Interviewer: The target is a DUF6933 domain-containing protein from Opitutae: MLTLRPTKTLARRLGIELPVTPPLVTNRVADWCAHEFRAQRFKYLIFFNTATLYPFVTSARGVTDEHSLIAQFENAARLNLEGTLAASHYRRWIAPELGAVQWAAIPDRSIIGSMNDLVSMAKVYLERPGDSAITASRLIAEAPMGLLGMNSPDRAFLTLRGPVPGGA

The starting nanobody, numbered sequentially along its chain, is: QVQLVESGGGLVQPGGRLRLSCAASGFDFSKSALQWYRQSPGTERELVAAIFGRGHRTDYGDSVKGRFTISRDNAKTTVYLEMNSLKPEDTATYYCSAANMDDNYWGRGTQVTVSS

Predicted starting complex, target first:
């Protein structure tokens, strides 16, 4: 099951109700926060892995409800992870979970603080001519983060594991 | 009440140096990314340099790498741009900018002219 954690502002804009009770999360590779921001004259989304801060920056164009948010997550995850050392994470632990989504709040203030750092970097990189949202995502993923003990999101995500297939 | 005020621009000869300063107030400076942008007439604004809120990461436009240095002083809420080996193509209006999750802020700009 995919867990998506939009900010309250994003959830309100998209008509998504966030449950009061924290969800049971069995797959940390499929647990992602989401926020909408502006850079230049365009709207973007950032999805980032709750455990590792690994980011997918992508266009917010056409994202108007929960179904289009999920579709944009699917597209961003596939495009950002293909061709990287974490390509197998998408196939193993994200793609199988896309058929069922649970909504949740962002769990604490330290993640909100880290989101501010990720969005600040995204705004700067997206202003550069020739930089794509995928390029911006990969540059951000290399940055040391205090919440990770100065490890980077890309290194942390590469070591993150989901459930073992087949139960045993 | 957000203010970003650039200073230190002017006329300089090729090969010269300038130091730009940007005094900031009215927002949480220490948690904001700070940038310098420049724009010449008839062109799009381009990123010159960025320094992120924790101060441990900087980035530069390709045309200025090795010649320009961005720095910040959180106690003085000021960001700097040291410009060395200036060229005529560095002639532009230079803008200070700040970014955080919710907002973008821009200064009014300071003119740098590199000419004999």
């Amino acid at each position: 099951m995919l867990t998506l954690r939009p900010t309250k502002t994003l959830a309100r804009r998209l008509g998504i109700e966030l449950p009061v009770t924290p969800p049971l999360v069995t797959n940390r590779v499929a647990d992602w926060c989401a926020h909408e921001f502006r850079a230049q004259r365009f709207k973007y989304l950032i999805f980032f892995n709750t455990a590792t801060l690994y980011p997918f920056v992508t266009s917010a164009r056409g994202v108007t409800d929960e179904h289009s948010l999920i579709a944009q997550f699917e597209n961003a995850a596939r495009l950002n992870l293909e061709g990287t050392l974490a390509a197998s994470h998408y196939r193993r632990w994200i793609a199988p979970e896309l058929g069922a989504v649970q909504w949740a709040a962002i769990p604490d203030r330290s993640i909100i603080g880290s989101m501010n750092d990720l969005v600040s970097m995204a705004k700067v990189y997206l202003e550069r001519p020739g930089d794509s949202a995928i390029t911006a995502s990969r540059l951000i993923a290399e940055a040391p983060m205090g919440l990770l003990g100065m490890n980077s999101p890309d290194r942390a995500f590469l070591t993150l594991r989901g459930p073992v297939p087949g139960g045993a | 009440q957000v203010q970003l005020v650039e200073s230190g621009g002017g006329l300089v000869q090729p090969g010269g140096r300038l130091r730009l300063s940007c005094a900031a107030s009215g927002f949480d400076f220490s948690k904001s990314a700070l940038q310098w942008y420049r724009q010449s007439p008839g062109t799009e604004r381009e990123l010159v340099a960025a320094i992120f809120g924790r101060g441990h990461r900087t980035d530069y436009g390709d045309s200025v790498k090795g010649r320009f240095t961005i720095s910040r002083d959180n106690a003085k809420t000021t960001v700097y741009l040291e410009m060395n080996s200036l060229k005529p193509e560095d002639t532009a209006t230079y803008y200070c900018s700040a970014a955080n999750m919710d907002d973008n802020y821009w200064g009014r700009g300071t003119q740098v002219t590199v000419s004999s």

Designer: All structures and outcomes here are computed predictions, not measurements.

Interviewer: What does Asp28→Thr + Gln35→Val do in the binder's CDR1?

Designer: Asp28 has no lasting target contact, while Gln35 rests against target Val124. Predicted affinity rises, and this becomes the template. Thr28 stays clear, Val35 keeps the contact, and binder Ala33 and Ala99 gain packing with target Ser120 and Lys123. A small nonpolar residue probably suits Val124, though neither change is isolated.

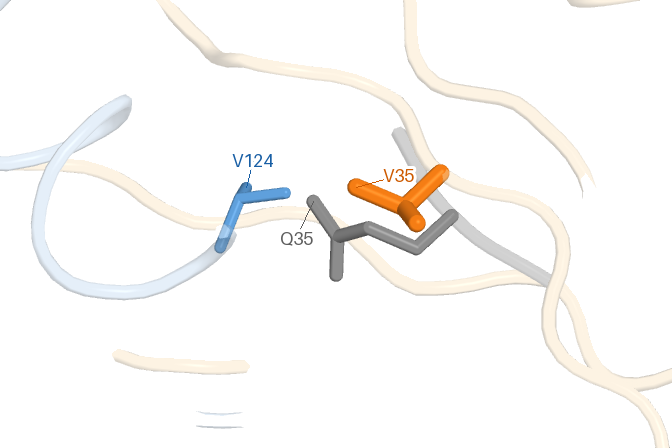
Gln35→Val beside target Val124, with the old side chain gray, the new one orange and target residues blue. Here and below, any dashes link polar atoms that lie close in one sampled model; only those that persist from model to model count as bonds in the text.

Interviewer: And Asn100→Gly + Asn104→Leu, in CDR3?

Designer: Asn100 makes a backbone hydrogen bond to target Lys123, and Asn104 grazes Lys123 and Glu127. Predicted binding is greatly reduced. Gly100 keeps the bond and Leu104 meets both target residues, but hydrogen bonds elsewhere to target Asn116 and Leu139 disappear. Glycine may loosen the loop, or leucine may suit its charged neighbors poorly.

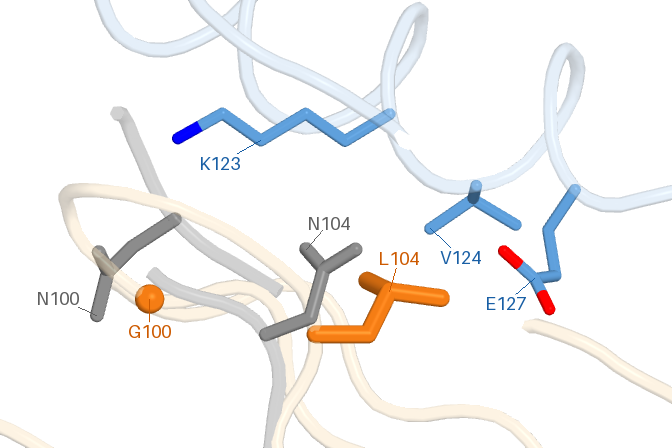
Asn100→Gly + Asn104→Leu near target Lys123, Val124 and Glu127, with the old binder overlaid on the new pose.

Interviewer: What about Val35→Leu + Asn100→Asp?

Designer: Those residues contact target Val124 and Lys123, respectively. Predicted affinity falls sharply. Both contacts survive and a hydrogen bond to target Glu127 appears, but binder Leu47 loses target Arg128 and Phe52 loses target Tyr125. Leucine's bulk or aspartate's charge may shift the fit.

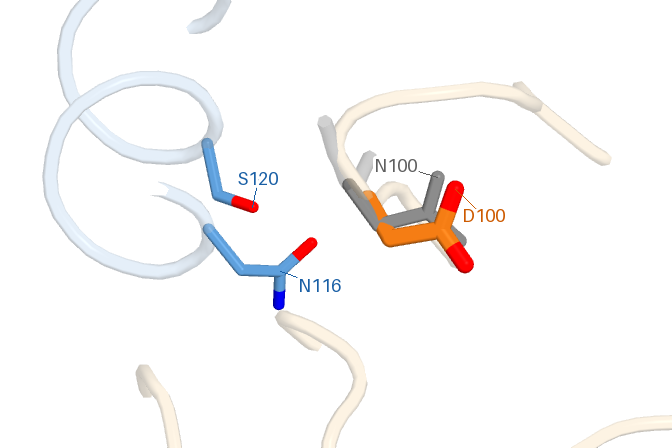
Asn100→Asp near target Asn116 and Ser120.

Interviewer: How does Asn100→Gln + Met101→Thr fare?

Designer: Beside Asn100's bond to target Lys123, Met101 lies against target His35, Met115 and Asn116, with a backbone bond to the last. There is a large fall in predicted affinity, and the binder cannot be placed reliably. Short, branched threonine may fail to fill methionine's space, though glutamine could also contribute.

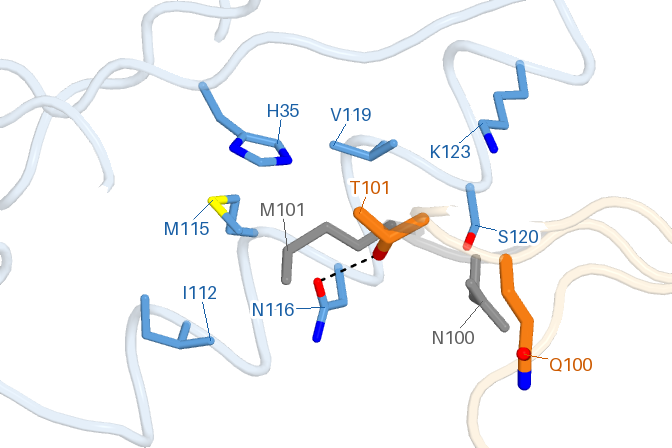
Asn100→Gln + Met101→Thr among target residues including His35, Met115, Asn116 and Lys123.

Interviewer: Suppose the binder takes Val35→Gln + His56→Gly.

Designer: Val35 touches target Val124, while His56 in CDR2 has no stable contact. Predicted binding is reduced. Gln35 still reaches Val124, but binder Ala33 loses target Ser120, undoing the earlier gain. That fits a preference for valine, although Gly56 may also matter.

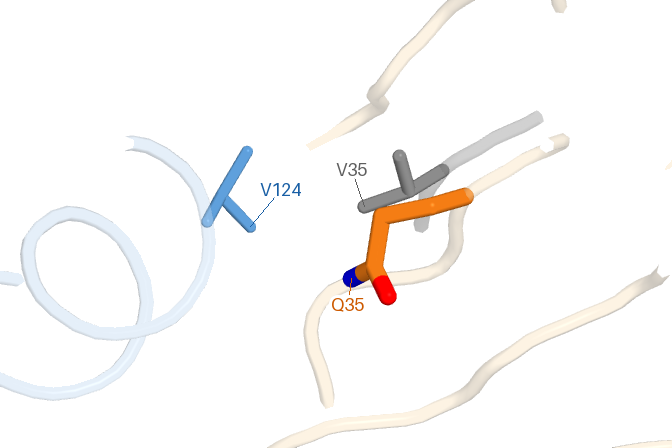
Val35→Gln beside target Val124.

Interviewer: What happens with Asp59→Gly + Asp103→Leu?

Designer: Asp59 in CDR2 hydrogen-bonds to target Tyr125, and Asp103 in CDR3 only brushes target Lys123. Predicted affinity falls steeply, with no dependable pose. Removing the side chain that bonds to tyrosine is a plausible cause, as is losing a negative charge near lysine.

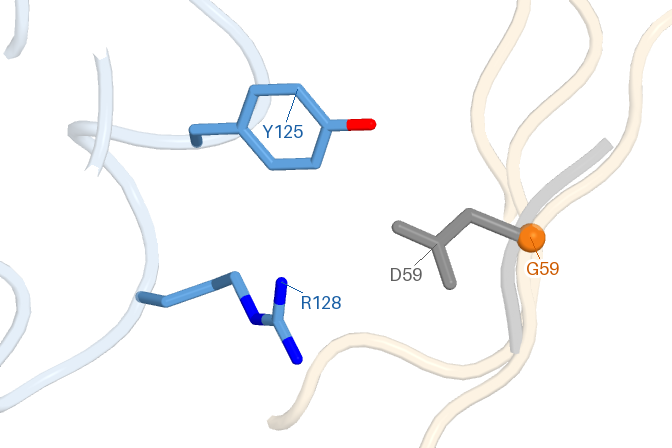
Asp59→Gly near target Tyr125 and Arg128, overlaid on the earlier pose.

Interviewer: And Phe52→Gln + Arg54→Tyr, both in CDR2?

Designer: Phe52 lies across target Met121, Val124 and Tyr125, whereas Arg54 has no consistent partner in this template. Predicted binding is heavily reduced, and the placement becomes uncertain. Polar glutamine probably covers that hydrophobic helix face poorly, though Tyr54's part is unknown.

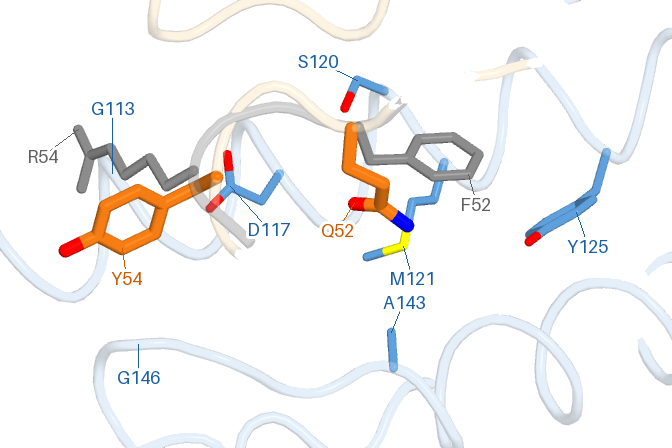
Phe52→Gln + Arg54→Tyr near target Asp117, Met121 and Tyr125, overlaid on the earlier pose.

Interviewer: What comes of Gly55→Val + Asp102→Trp?

Designer: Gly55 in CDR2 makes no regular contact, and Asp102 in CDR3 skims target Lys123. Predicted affinity rises substantially, making this the template. Val55 reaches target Asp117 and Met121, Trp102 meets target His35, and framework Tyr37 gains a hydrogen bond to target Glu127. Burying more surface in both loops probably outweighs the losses, which include Val35's contact with target Val124.

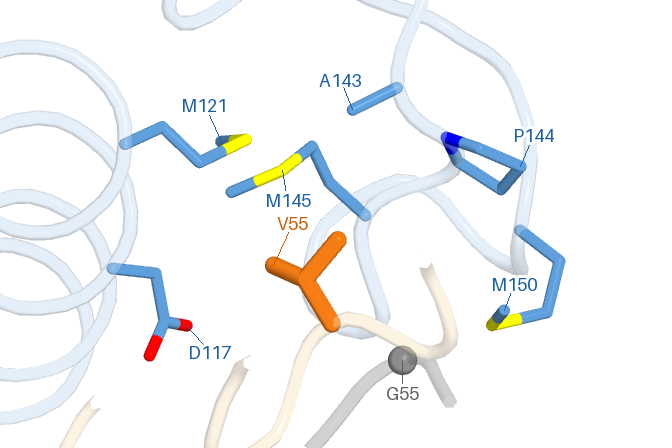
Gly55→Val near target Asp117, Met121 and Met145.

Interviewer: How about Asn100→Lys + Asp103→Asn?

Designer: Asn100 still has its backbone bond to target Lys123, which Asp103 touches lightly. Predicted binding is much reduced. Those contacts persist, but salt bridges from binder Arg57 to target Glu142 and binder Asp59 to target Arg128 vanish. Making the loop more positive beside a lysine may disturb the fit.

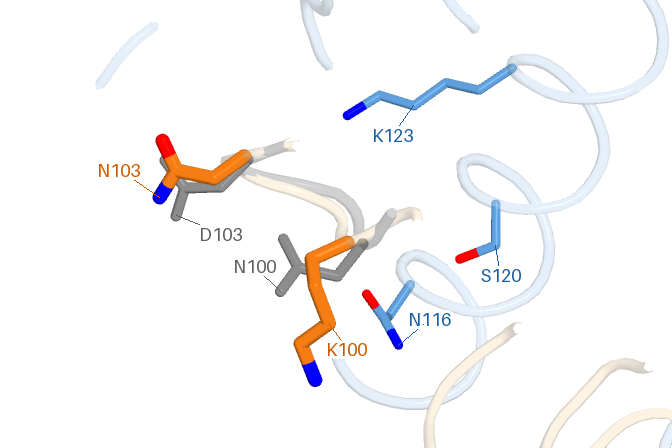
Asn100→Lys + Asp103→Asn near target Asn116, Ser120 and Lys123.

Interviewer: What does Val55→Phe + Asp59→Ile give?

Designer: Val55 sits against target Asp117 and Met121, while Asp59 contacts target Tyr125 and forms a salt bridge with Arg128. Predicted affinity falls. Phe55 instead meets target Met145, Gly146 and Met150, perhaps being too large for valine's place. Ile59 still touches Tyr125 but cannot form the salt bridge, and hydrogen bonds elsewhere to target Tyr125 and Glu127 are lost.

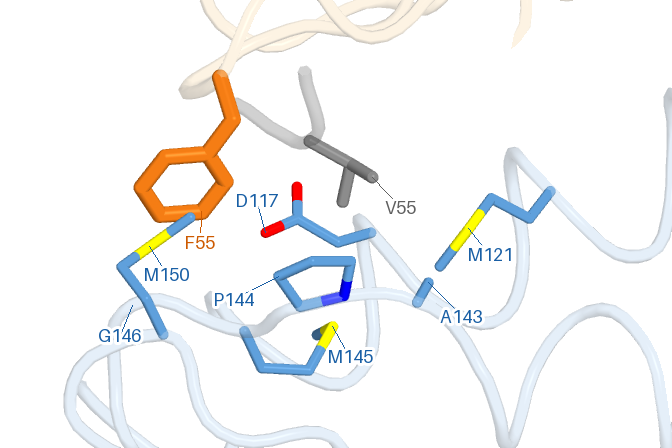
Val55→Phe among target Asp117, Met121, Met145, Gly146 and Met150.

Interviewer: And Asn100→His + Asn104→Leu?

Designer: Both asparagines now hydrogen-bond to target Lys123, Asn100 through the backbone. The fall in predicted affinity is large, and no trustworthy pose emerges. Leucine's side chain cannot hydrogen-bond, and Asn100 may help shape the loop, since its replacements have all fared poorly, though always alongside another change.

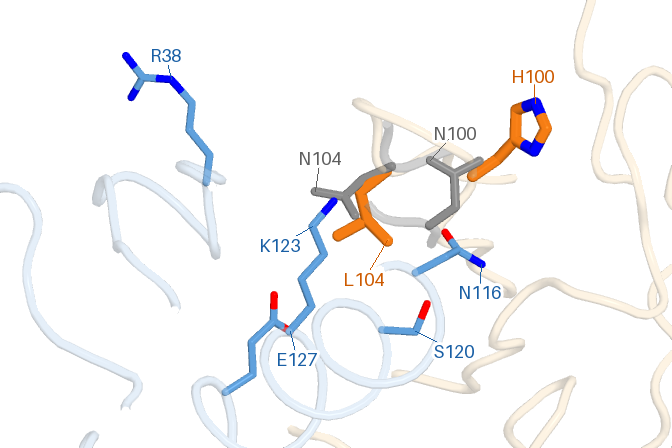
Asn100→His + Asn104→Leu near target Ser120, Lys123 and Glu127, overlaid on the earlier pose.

Interviewer: Where does Phe52→Tyr + Asp103→Arg lead?

Designer: Phe52 covers target Ser120, Met121, Val124 and Tyr125, and Asp103 remains at the edge of target Lys123. Predicted binding is severely reduced, leaving the pose unresolved. The covered patch may not accommodate a hydroxyl, or arginine may repel the lysine.

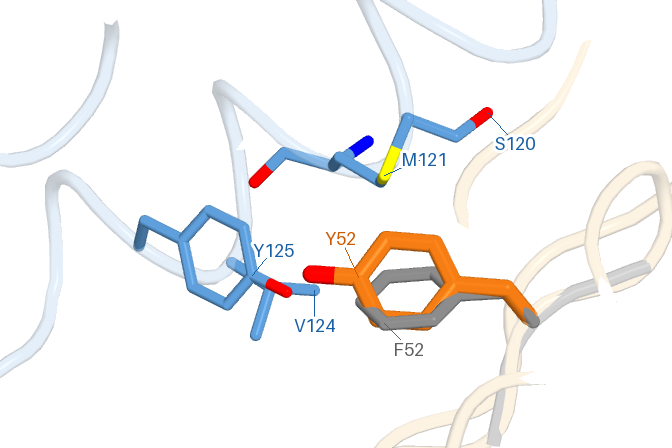
Phe52→Tyr near target Ser120, Met121, Val124 and Tyr125, overlaid on the earlier pose.

Interviewer: What about Asp59→Glu + Ala99→Val?

Designer: Asp59 contacts target Tyr125 and Arg128, while Ala99 in CDR3 makes a backbone bond to target Ser120. Predicted binding is improved, and the template takes both changes. Glu59 keeps the salt bridge, hydrogen-bonds to Tyr125 and reaches target Val124. Val99 keeps its bond and leans on target Lys123. Slightly larger side chains of the same character probably fill the gaps better.

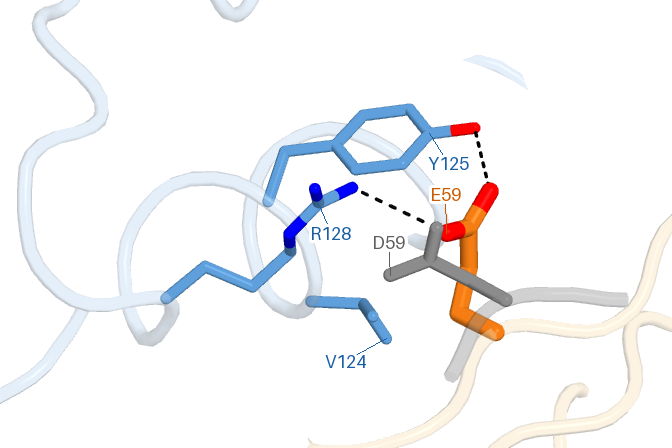
Asp59→Glu beside target Val124, Tyr125 and Arg128.

Interviewer: How does Arg54→His + Met101→Leu turn out?

Designer: In this template, Arg54 forms a salt bridge with target Asp117 and bonds to the backbone of Gly113. Met101 nestles among target His35, Met115, Asn116 and Val119. Predicted affinity falls a long way. His54 hydrogen-bonds to Asp117 but loses the salt bridge and Gly113. Leu101 keeps the same neighbors but lacks methionine's backbone bond to His35. Both replacements may be too short.

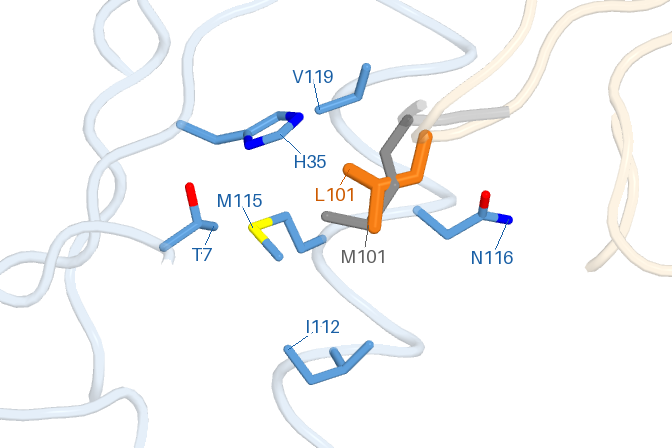
Met101→Leu among target His35, Met115, Asn116 and Val119.

Interviewer: And Arg54→Leu + Met101→Trp?

Designer: Arg54 again starts against target Gly113 and Asp117, and Met101 among target His35, Met115, Asn116 and Val119. Predicted binding is reduced by a wide margin. Leu54 merely touches Asp117, Trp101 lacks the bond to His35, and binder Trp102 loses target Thr7 and His35. The added ring may crowd its neighbor, but both variants at these positions also remove arginine's salt bridge, which could explain both results.

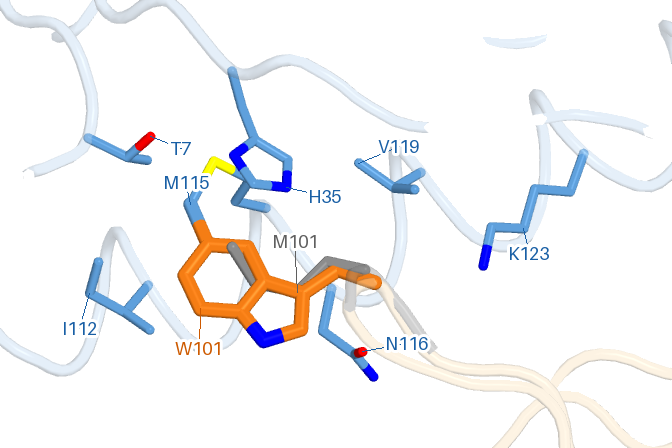
Met101→Trp among target Thr7, His35, Met115, Asn116 and Val119.

Interviewer: Which design is best overall?

Designer: The one carrying Asp28→Thr + Gln35→Val + Gly55→Val + Asp59→Glu + Ala99→Val + Asp102→Trp. Its interface is confidently modelled, and its predicted binding is greatly improved over the start: QVQLVESGGGLVQPGGRLRLSCAASGFTFSKSALVWYRQSPGTERELVAAIFGRVHRTEYGDSVKGRFTISRDNAKTTVYLEMNSLKPEDTATYYCSAVNMWDNYWGRGTQVTVSS

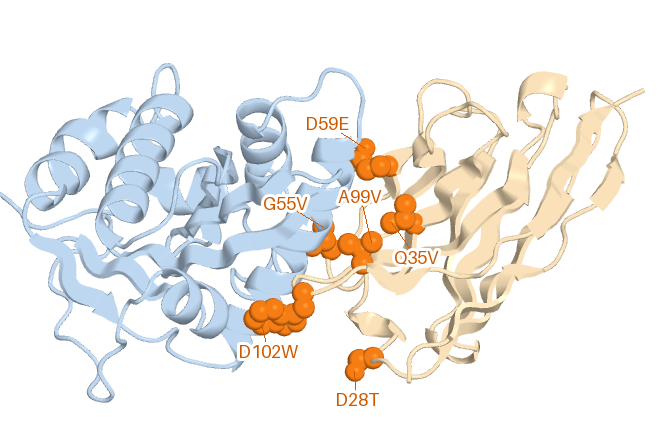
The final complex, with the target pale blue, the binder pale orange and side chains differing from the start as orange spheres.

Interviewer: What does this target want from a binder?

Designer: The predictions favor nonpolar cover for the target helix around Met121 and Val124, from binder Phe52 and a compact Val55. In CDR3 they favor Val99 against target Lys123, flexible Met101 beside target Met115 and Val119, and aromatic Trp102 at target His35.

Around that core they favor matched polar partners: binder Arg54 with target Asp117, Glu59 with target Tyr125 and Arg128, Arg57 with target Tyr125, framework Tyr37 and Arg45 with target Glu127, and Asn100 and Asn104 with target Lys123.

They disfavor polar groups at binder position 52, extra bulk at 35 or 55, removing the charges at 54, 59 or 103, and replacing Asn100, Met101 or Asn104. Because the changes come in pairs, each single-position preference remains an inference.